A binder for this site on the SSB domain of single-stranded DNA-binding protein from Fusobacterium nucleatum subsp. nucleatum faces a mixed surface. Aromatic and aliphatic side chains lie on β-strands among charged and polar ones, so covering the hydrophobic groups also means accommodating their water-loving neighbours.

Target sequence: MNLVVLNGRLTRDPELKFGQSGKAYSRFSIAVDRPFQSSSDKNSQTADFINCVAFGKTAEFIGEYFRKGRKILLNGRLQMSQYESEGKKITTYVVIADSVEFGE

Starting design, a 70-residue helical minibinder: SAIQDEMFSFMMPRLPPIGEAAKNGDKAKIKKLIDEMKAKYEEMLKKADDKDDVDVVYDFEMDQVKDALQ

A model of the two together, with the target as the first chain:
Amino acid sequence: MNLVVLNGRLTRDPELKFGQSGKAYSRFSIAVDRPFQSSSDKNSQTADFINCVAFGKTAEFIGEYFRKGRKILLNGRLQMSQYESEGKKITTYVVIADSVEFGE
Amino acid sequence: SAIQDEMFSFMMPRLPPIGEAAKNGDKAKIKKLIDEMKAKYEEMLKKADDKDDVDVVYDFEMDQVKDALQ
């Protein structure tokens, strides 16, 4: 099972673009507040910033109804990918949003 | 979808090396990595039932190549 559920807010207006076929995609990033903050490091990050992508009707919905600062509730999957060249391994992650709704 | 997963697995981890090659001025490595992504795209077009999914994922990945080259 690979399931990610996030409730956060958009860090900027989402990108909405249409591919050659007319099918949409949306790139967006959400800030998810951490439950704890280090008192000894006042410059520590207070939220996690999660890169997300959606495709098709989900992407269109995001582009139409969401803007910077809007709360979003999503479920999707975490895609990990690796490439190895010259003995160096590169690991990348993205959340693929399958369903979104308002996180109000 | 299985199309998204296969293309992400191949293409996403090639983005950081493209960015690194751009910083180093290594045009040959940039071209090699982009050509590998294009070849994978063409492979996916031949075997996928839903070519619109292949196209939209490829367009997303090429957007990220643009970011990596900056």
């Amino acid at each position: 099972m690979n399931l990610v559920v996030l409730n956060g807010r958009l860090t900027r207006d989402p990108e909405l673009k249409f591919g050659q076929s007319g099918k949409a995609y949306s790139r967006f990033s959400i800030a998810v507040d951490r439950p704890f903050q280090s008192s000894s490091d006042k410059n520590s990050q207070t939220a996690d910033f999660i890169n997300c992508v959606a495709f098709g009707k989900t992407a269109e919905f995001i582009g139409e109804y969401f803007r910077k600062g809007r709360k979003i509730l999503l479920n999707g999957r975490l895609q990990m990918s690796q490439y190895e060249s010259e003995g160096k391994k590169i690991t990348t992650y993205v959340v693929i949003a399958d369903s979104v709704e308002f996180g109000e | 979808s299985a199309i998204q997963d296969e293309m992400f697995s191949f293409m996403m981890p090639r983005l950081p090396p493209i960015g690194e090659a751009a910083k180093n001025g290594d045009k040959a490595k940039i071209k090699k990595l982009i050509d590998e992504m294009k070849a994978k795209y063409e492979e996916m077009l031949k075997k996928a039932d839903d070519k619109d999914d292949v196209d939209v994922v490829y367009d997303f990945e090429m957007d990220q190549v643009k970011d990596a080259l900056q």

All structures here are computed, and each outcome reflects a prediction about the interface rather than a measured affinity. Each variant is made from, and compared with, the reference: the best design so far.

## Variant 1: positions 53 and 60

Helix 3 receives methionine in place of Asp53, which pairs with target Lys23, and tyrosine in place of Phe60, which rests on target Tyr25, Arg27, Val53 and Phe55. Predicted affinity rises, and both mutations are kept. Tyr60 retains those partners, while Met53 meets target Phe55. Added hydrophobic cover may help, although neither mutation is tested alone.

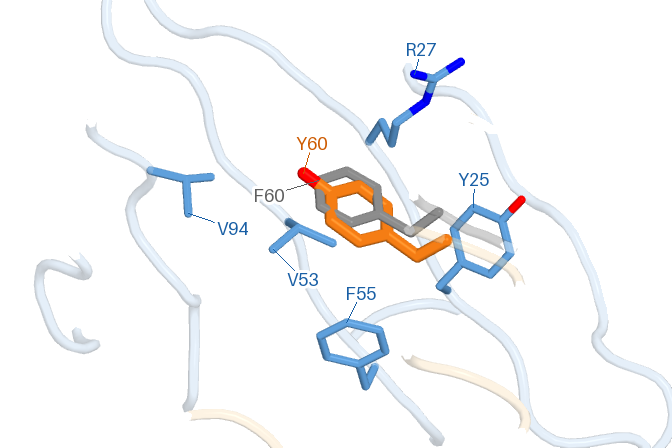
Tyrosine (new, orange) in place of Phe60 (old, gray), with target Tyr25, Arg27, Val53 and Phe55 (blue). Only one of the repeated predictions is pictured each time, with dashes for its possible hydrogen bonds; the discussion ignores those that don't recur across predictions.

## Variant 2: positions 5 and 63

The mutations are tyrosine in place of Asp5, salt-bridged to target Arg77, and threonine in place of Asp63, salt-bridged to target Lys17 near the like-charged Glu15. This design is expected to be a much stronger binder and becomes the reference. Tyr5 only grazes target Gln79, and Thr63 preserves a hydrogen bond to target Tyr25. Both salt bridges seem dispensable, but the contacts do not explain so large a gain.

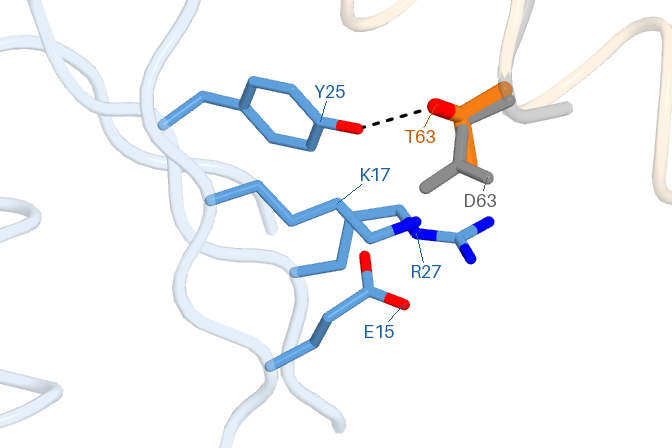
Threonine in place of Asp63, with target Glu15, Lys17, Tyr25 and Arg27.

## Variant 3: positions 58, 59 and 63

This variant has alanine in place of Tyr58, glutamine in place of Asp59 and aspartate in place of Thr63. Tyr58 has no lasting target partner, Asp59 touches target Gly19 and Gln20, and Thr63 touches target Tyr25 and Arg27. Predicted affinity falls. Asp63 regains its salt bridge, but Gln59 lacks the hydrogen bond to the target's Gln20 backbone. Removing Tyr58 might also weaken the binder's fold.

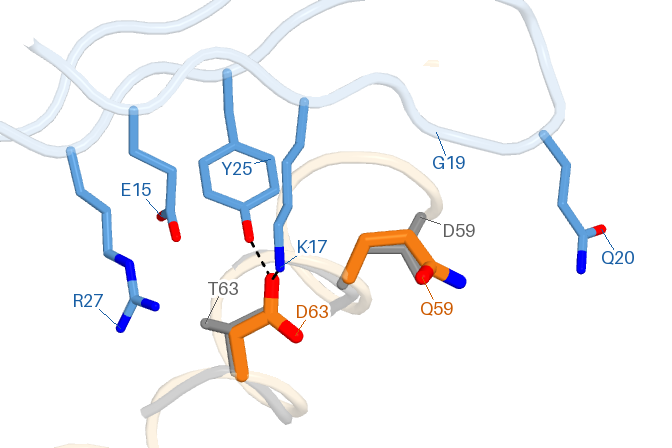
Aspartate in place of Thr63 and glutamine in place of Asp59, with target Lys17, Gln20 and Tyr25.

## Variant 4: positions 5 and 35

Threonine in place of Tyr5, which skims target Gln79, accompanies glycine in place of Asp35, outside the interface. The pair is predicted to destabilize the complex greatly. Thr5 brushes target Arg77 and Gln79, and Gly35 has no partner. Glycine's flexibility may loosen helix 2.

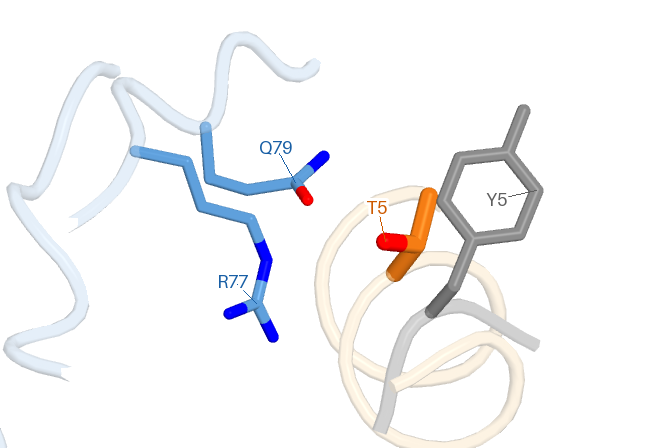
Threonine in place of Tyr5, beside target Arg77 and Gln79.

## Variant 5: positions 5, 8 and 63

Aspartate returns in place of both Tyr5 and Thr63, with methionine in place of Phe8, whose ring lies against target Val53, Phe55, Gln79, Val94 and Ile96. A weaker binder is expected. Both aspartates form salt bridges, but Met8 misses the two target valines. A flexible chain may fill this patch less well than a ring.

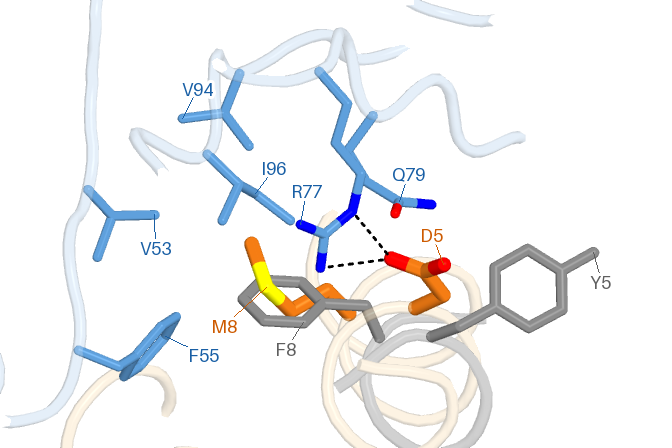
Methionine in place of Phe8 and aspartate in place of Tyr5, with target Phe55, Arg77 and Ile96.

## Variant 6: positions 28, 63 and 70

Glutamate in place of Ala28 and serine in place of Gln70, both off the interface, join aspartate in place of Thr63, a neighbour of target Tyr25 and Arg27. Predicted affinity is essentially unchanged, and the reference stays. Asp63 pairs with target Lys17 and Arg27, an attraction perhaps offset by repulsion from target Glu15.

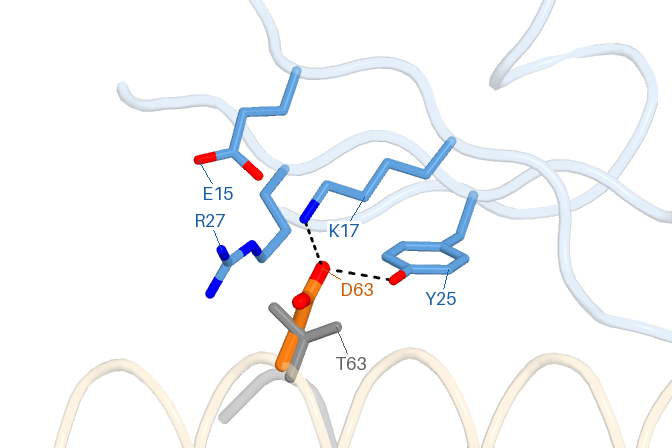
Aspartate in place of Thr63, among target Glu15, Lys17, Tyr25 and Arg27.

## Variant 7: positions 5 and 61

The binder takes threonine in place of Tyr5, near target Gln79, and phenylalanine in place of Glu61, which has no regular target partner. Predicted affinity holds about level, and neither mutation is kept. Thr5 hydrogen-bonds to target Arg77, while Phe61 stays unengaged. Threonine thus seems tolerated, making Gly35 the likelier liability in variant 4.

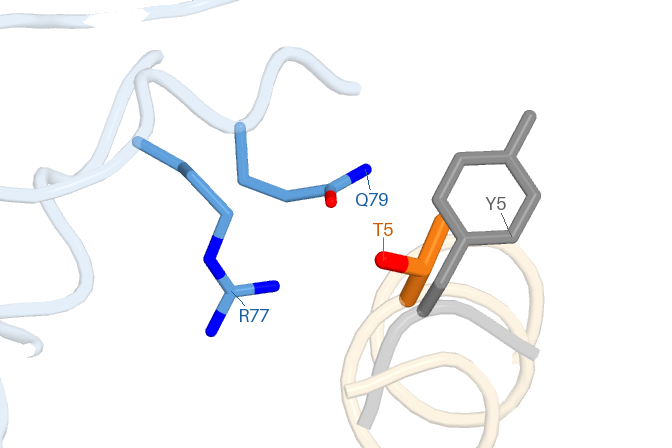
Threonine in place of Tyr5, with target Arg77 and Gln79.

## Variant 8: positions 9, 17 and 67

Here threonine stands in place of Ser9, leucine in place of Pro17 and glutamate in place of Asp67. The old residues adjoin target Gln79, Tyr83 and Arg27, respectively. The set is predicted to destabilize the complex slightly. Thr9 hydrogen-bonds to target Gln79, and Leu17 adds target Ile90. Glu67 keeps the salt bridge but approaches target Glu15, a possible cost.

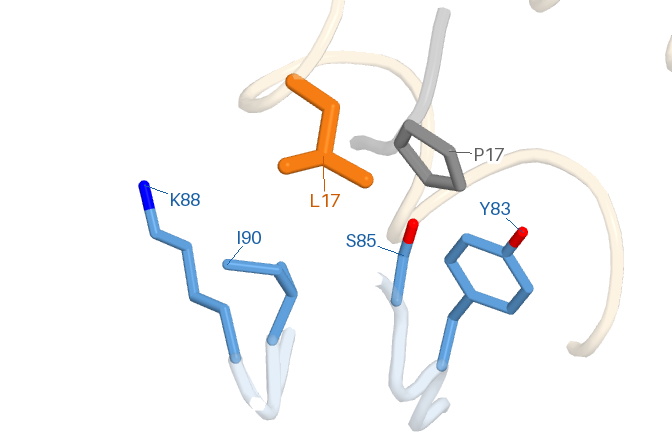
Leucine in place of Pro17, near target Tyr83 and Ile90.

## Variant 9: positions 8 and 16

Helix 1 receives histidine in place of Phe8, on the target's hydrophobic patch, and valine in place of Pro16, on target Tyr83. Predicted affinity falls sharply. The binder shifts, with His8 hydrogen-bonding to target Gln79 and the Met80 backbone, and Val16 touching target Gln82 and Tyr83. Binder Met12 loses target Thr92, Tyr93 and Val94. The polar ring probably anchors the helix poorly, though Val16 may contribute.

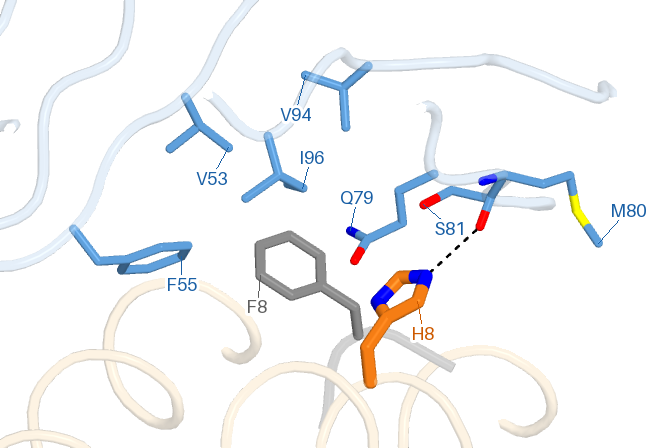
Histidine in place of Phe8, with target Phe55, Gln79, Met80 and Ile96.

## Variant 10: positions 5, 59 and 63

Threonine in place of Tyr5, glutamine in place of Asp59 and aspartate in place of Thr63 alter neighbours of target Gln79, Gln20 and Tyr25, respectively. The result is expected to be a slightly stronger binder and is the new reference. Gln59 and Asp63 both lean on target Tyr25, and Asp63 pairs with target Lys17, while Thr5 makes little contact. Variant 3 shares the two helix 3 mutations, suggesting that keeping Tyr58 or adding Thr5 matters.

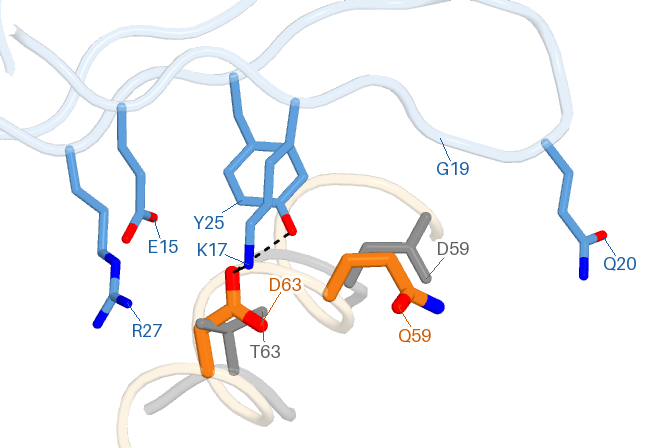
Aspartate in place of Thr63 and glutamine in place of Asp59, near target Lys17, Gln20 and Tyr25.

## Variant 11: positions 50 and 59

Asparagine in place of Asp50, which grazes target Lys23, comes with isoleucine in place of Gln59, on target Tyr25. Predicted affinity falls steeply. Both residues keep their partners, so these contacts offer no explanation. β-branched isoleucine may suit helix 3 less well.

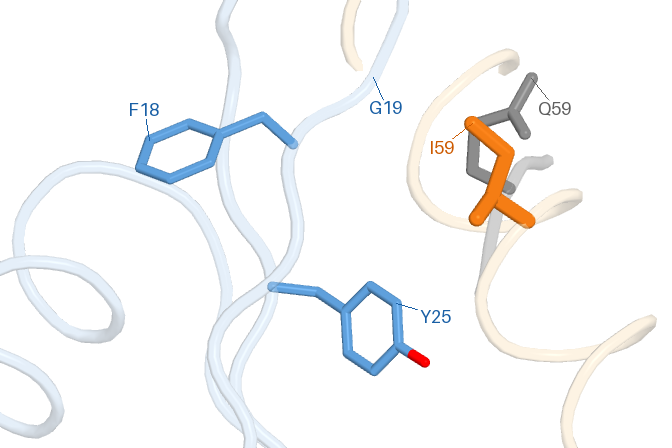
Isoleucine in place of Gln59, with target Phe18, Gly19 and Tyr25.

## Variant 12: positions 20, 57 and 59

The mutations are threonine in place of Glu20, leucine in place of Val57 and valine in place of Gln59. Glu20 hydrogen-bonds to target Tyr83 and Ser85, while the others rest on target Phe55 and Tyr25, respectively. A much weaker binder is expected. Leu57 keeps its partner, but Thr20 loses both bonds and Val59 scarcely reaches the target. Either shortened side chain could be responsible.

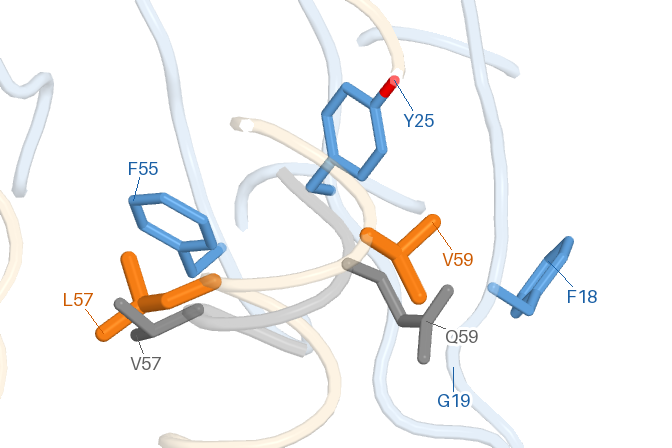
Valine in place of Gln59 and leucine in place of Val57, with target Tyr25 and Phe55.

## Variant 13: positions 28, 31 and 59

Glutamate goes in place of Ala28 and Lys31, both outside the interface, and aspartate in place of Gln59, on target Tyr25. Together they are predicted to destabilize the complex severely. Asp59 leaves that ring for target Gly19 and Gln20, and neither glutamate finds a partner. Extra negative charge on an already acidic binder may compound the lost packing.

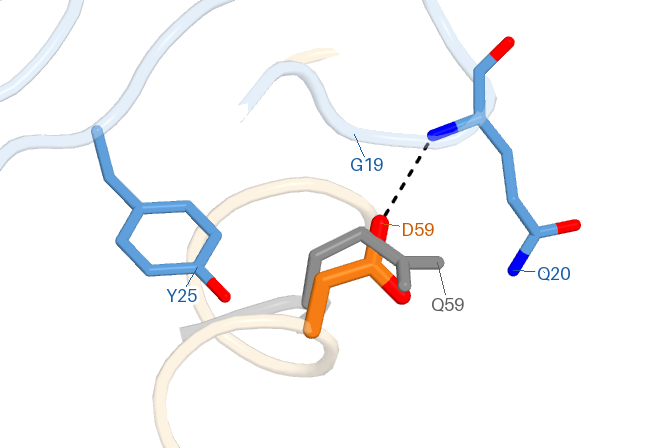
Aspartate in place of Gln59, with target Gly19, Gln20 and Tyr25.

## Variant 14: positions 29 and 56

Valine in place of Lys29, which brushes target Tyr83, accompanies tryptophan in place of Val56, seated among target Lys23, Tyr25 and Phe55. Predicted affinity falls greatly. The complex cannot be modelled reliably, so the new contacts are unknown. Tryptophan may simply be too bulky here.

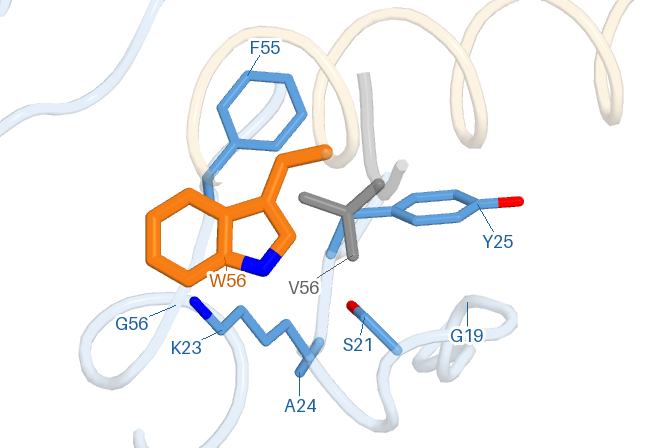
Tryptophan in place of Val56, with target Lys23, Tyr25 and Phe55.

## Variant 15: positions 57 and 63

Helix 3 takes leucine in place of Val57, on target Phe55, and tryptophan in place of Asp63, which bonds to target Lys17 and Tyr25. This is expected to be a far weaker binder. Leu57 retains its contact, while Trp63 covers target Glu15, Lys17, Tyr25 and Arg27 without polar bonds. Screening those charges from water is probably costly, although Leu57 may share the blame.

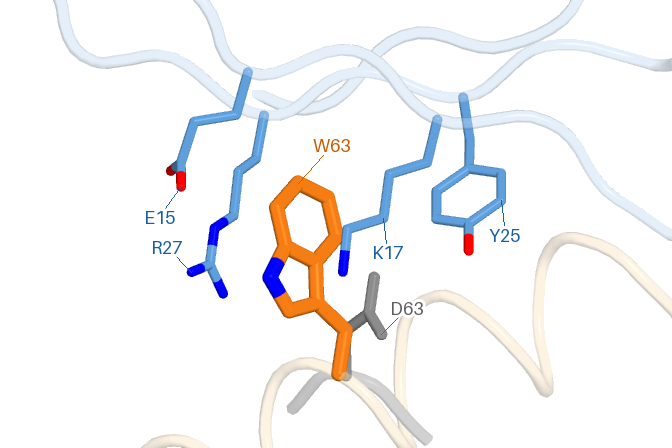
Tryptophan in place of Asp63, with target Glu15, Lys17, Tyr25 and Arg27.

## Variant 16: positions 17, 56 and 60

This design has asparagine in place of Pro17, methionine in place of Val56 and phenylalanine in place of Tyr60. Pro17 touches target Tyr83, and the other two each span target Tyr25 and Phe55. The combination is predicted to destabilize the complex strongly. Asn17 keeps its partner, but Met56 loses target Tyr25 and Phe60 loses target Phe55, suggesting that helix 3 sits less snugly.

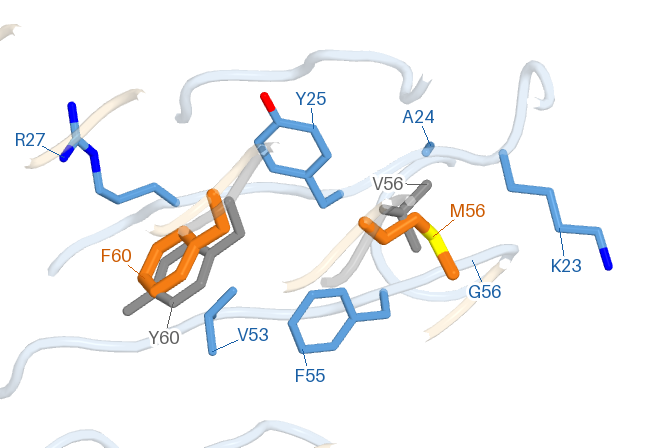
Methionine in place of Val56 and phenylalanine in place of Tyr60, with target Tyr25 and Phe55.

## The resulting design

Variant 10 is the best overall, with a confidently modelled interface and a predicted affinity far above that of the starting design. It carries Thr5, Met53, Gln59 and Tyr60, with the original Asp63 restored.

Final sequence: SAIQTEMFSFMMPRLPPIGEAAKNGDKAKIKKLIDEMKAKYEEMLKKADDKDMVDVVYQYEMDQVKDALQ

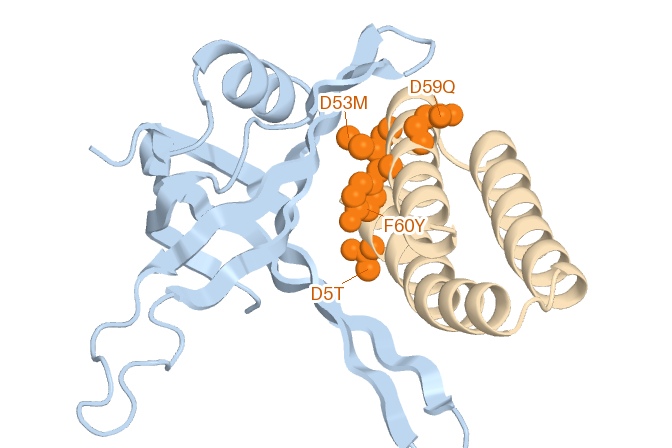
The final complex, with the target pale blue, the binder pale orange and side chains that differ from the start as orange spheres.

## What the target wants

The predictions favor a hydrophobic centre built from two binder helices. On helix 1, aromatic Phe8 covers target Phe55 and Ile96, Met12 lies on target Tyr93 and Val94, and Pro16 and Pro17 meet target Tyr83. On helix 3, Met53, compact Val56 and Val57, and aromatic Tyr60 surround target Phe55.

At the rim, they favor polar side chains: Glu20 for target Tyr83 and Ser85, Gln59 and a small hydrogen-bonding residue at position 63 for target Tyr25, and Asp67 for target Arg27. Extra salt bridges bring no dependable predicted gain.

Because the mutations come in groups, individual cautions remain inferences. The predictions disfavor replacing the ring at binder position 8 with a polar or flexible side chain, adding bulk at 56, 57 or 63, and β-branching at 59. They also argue against glycine within helix 2, even away from the interface.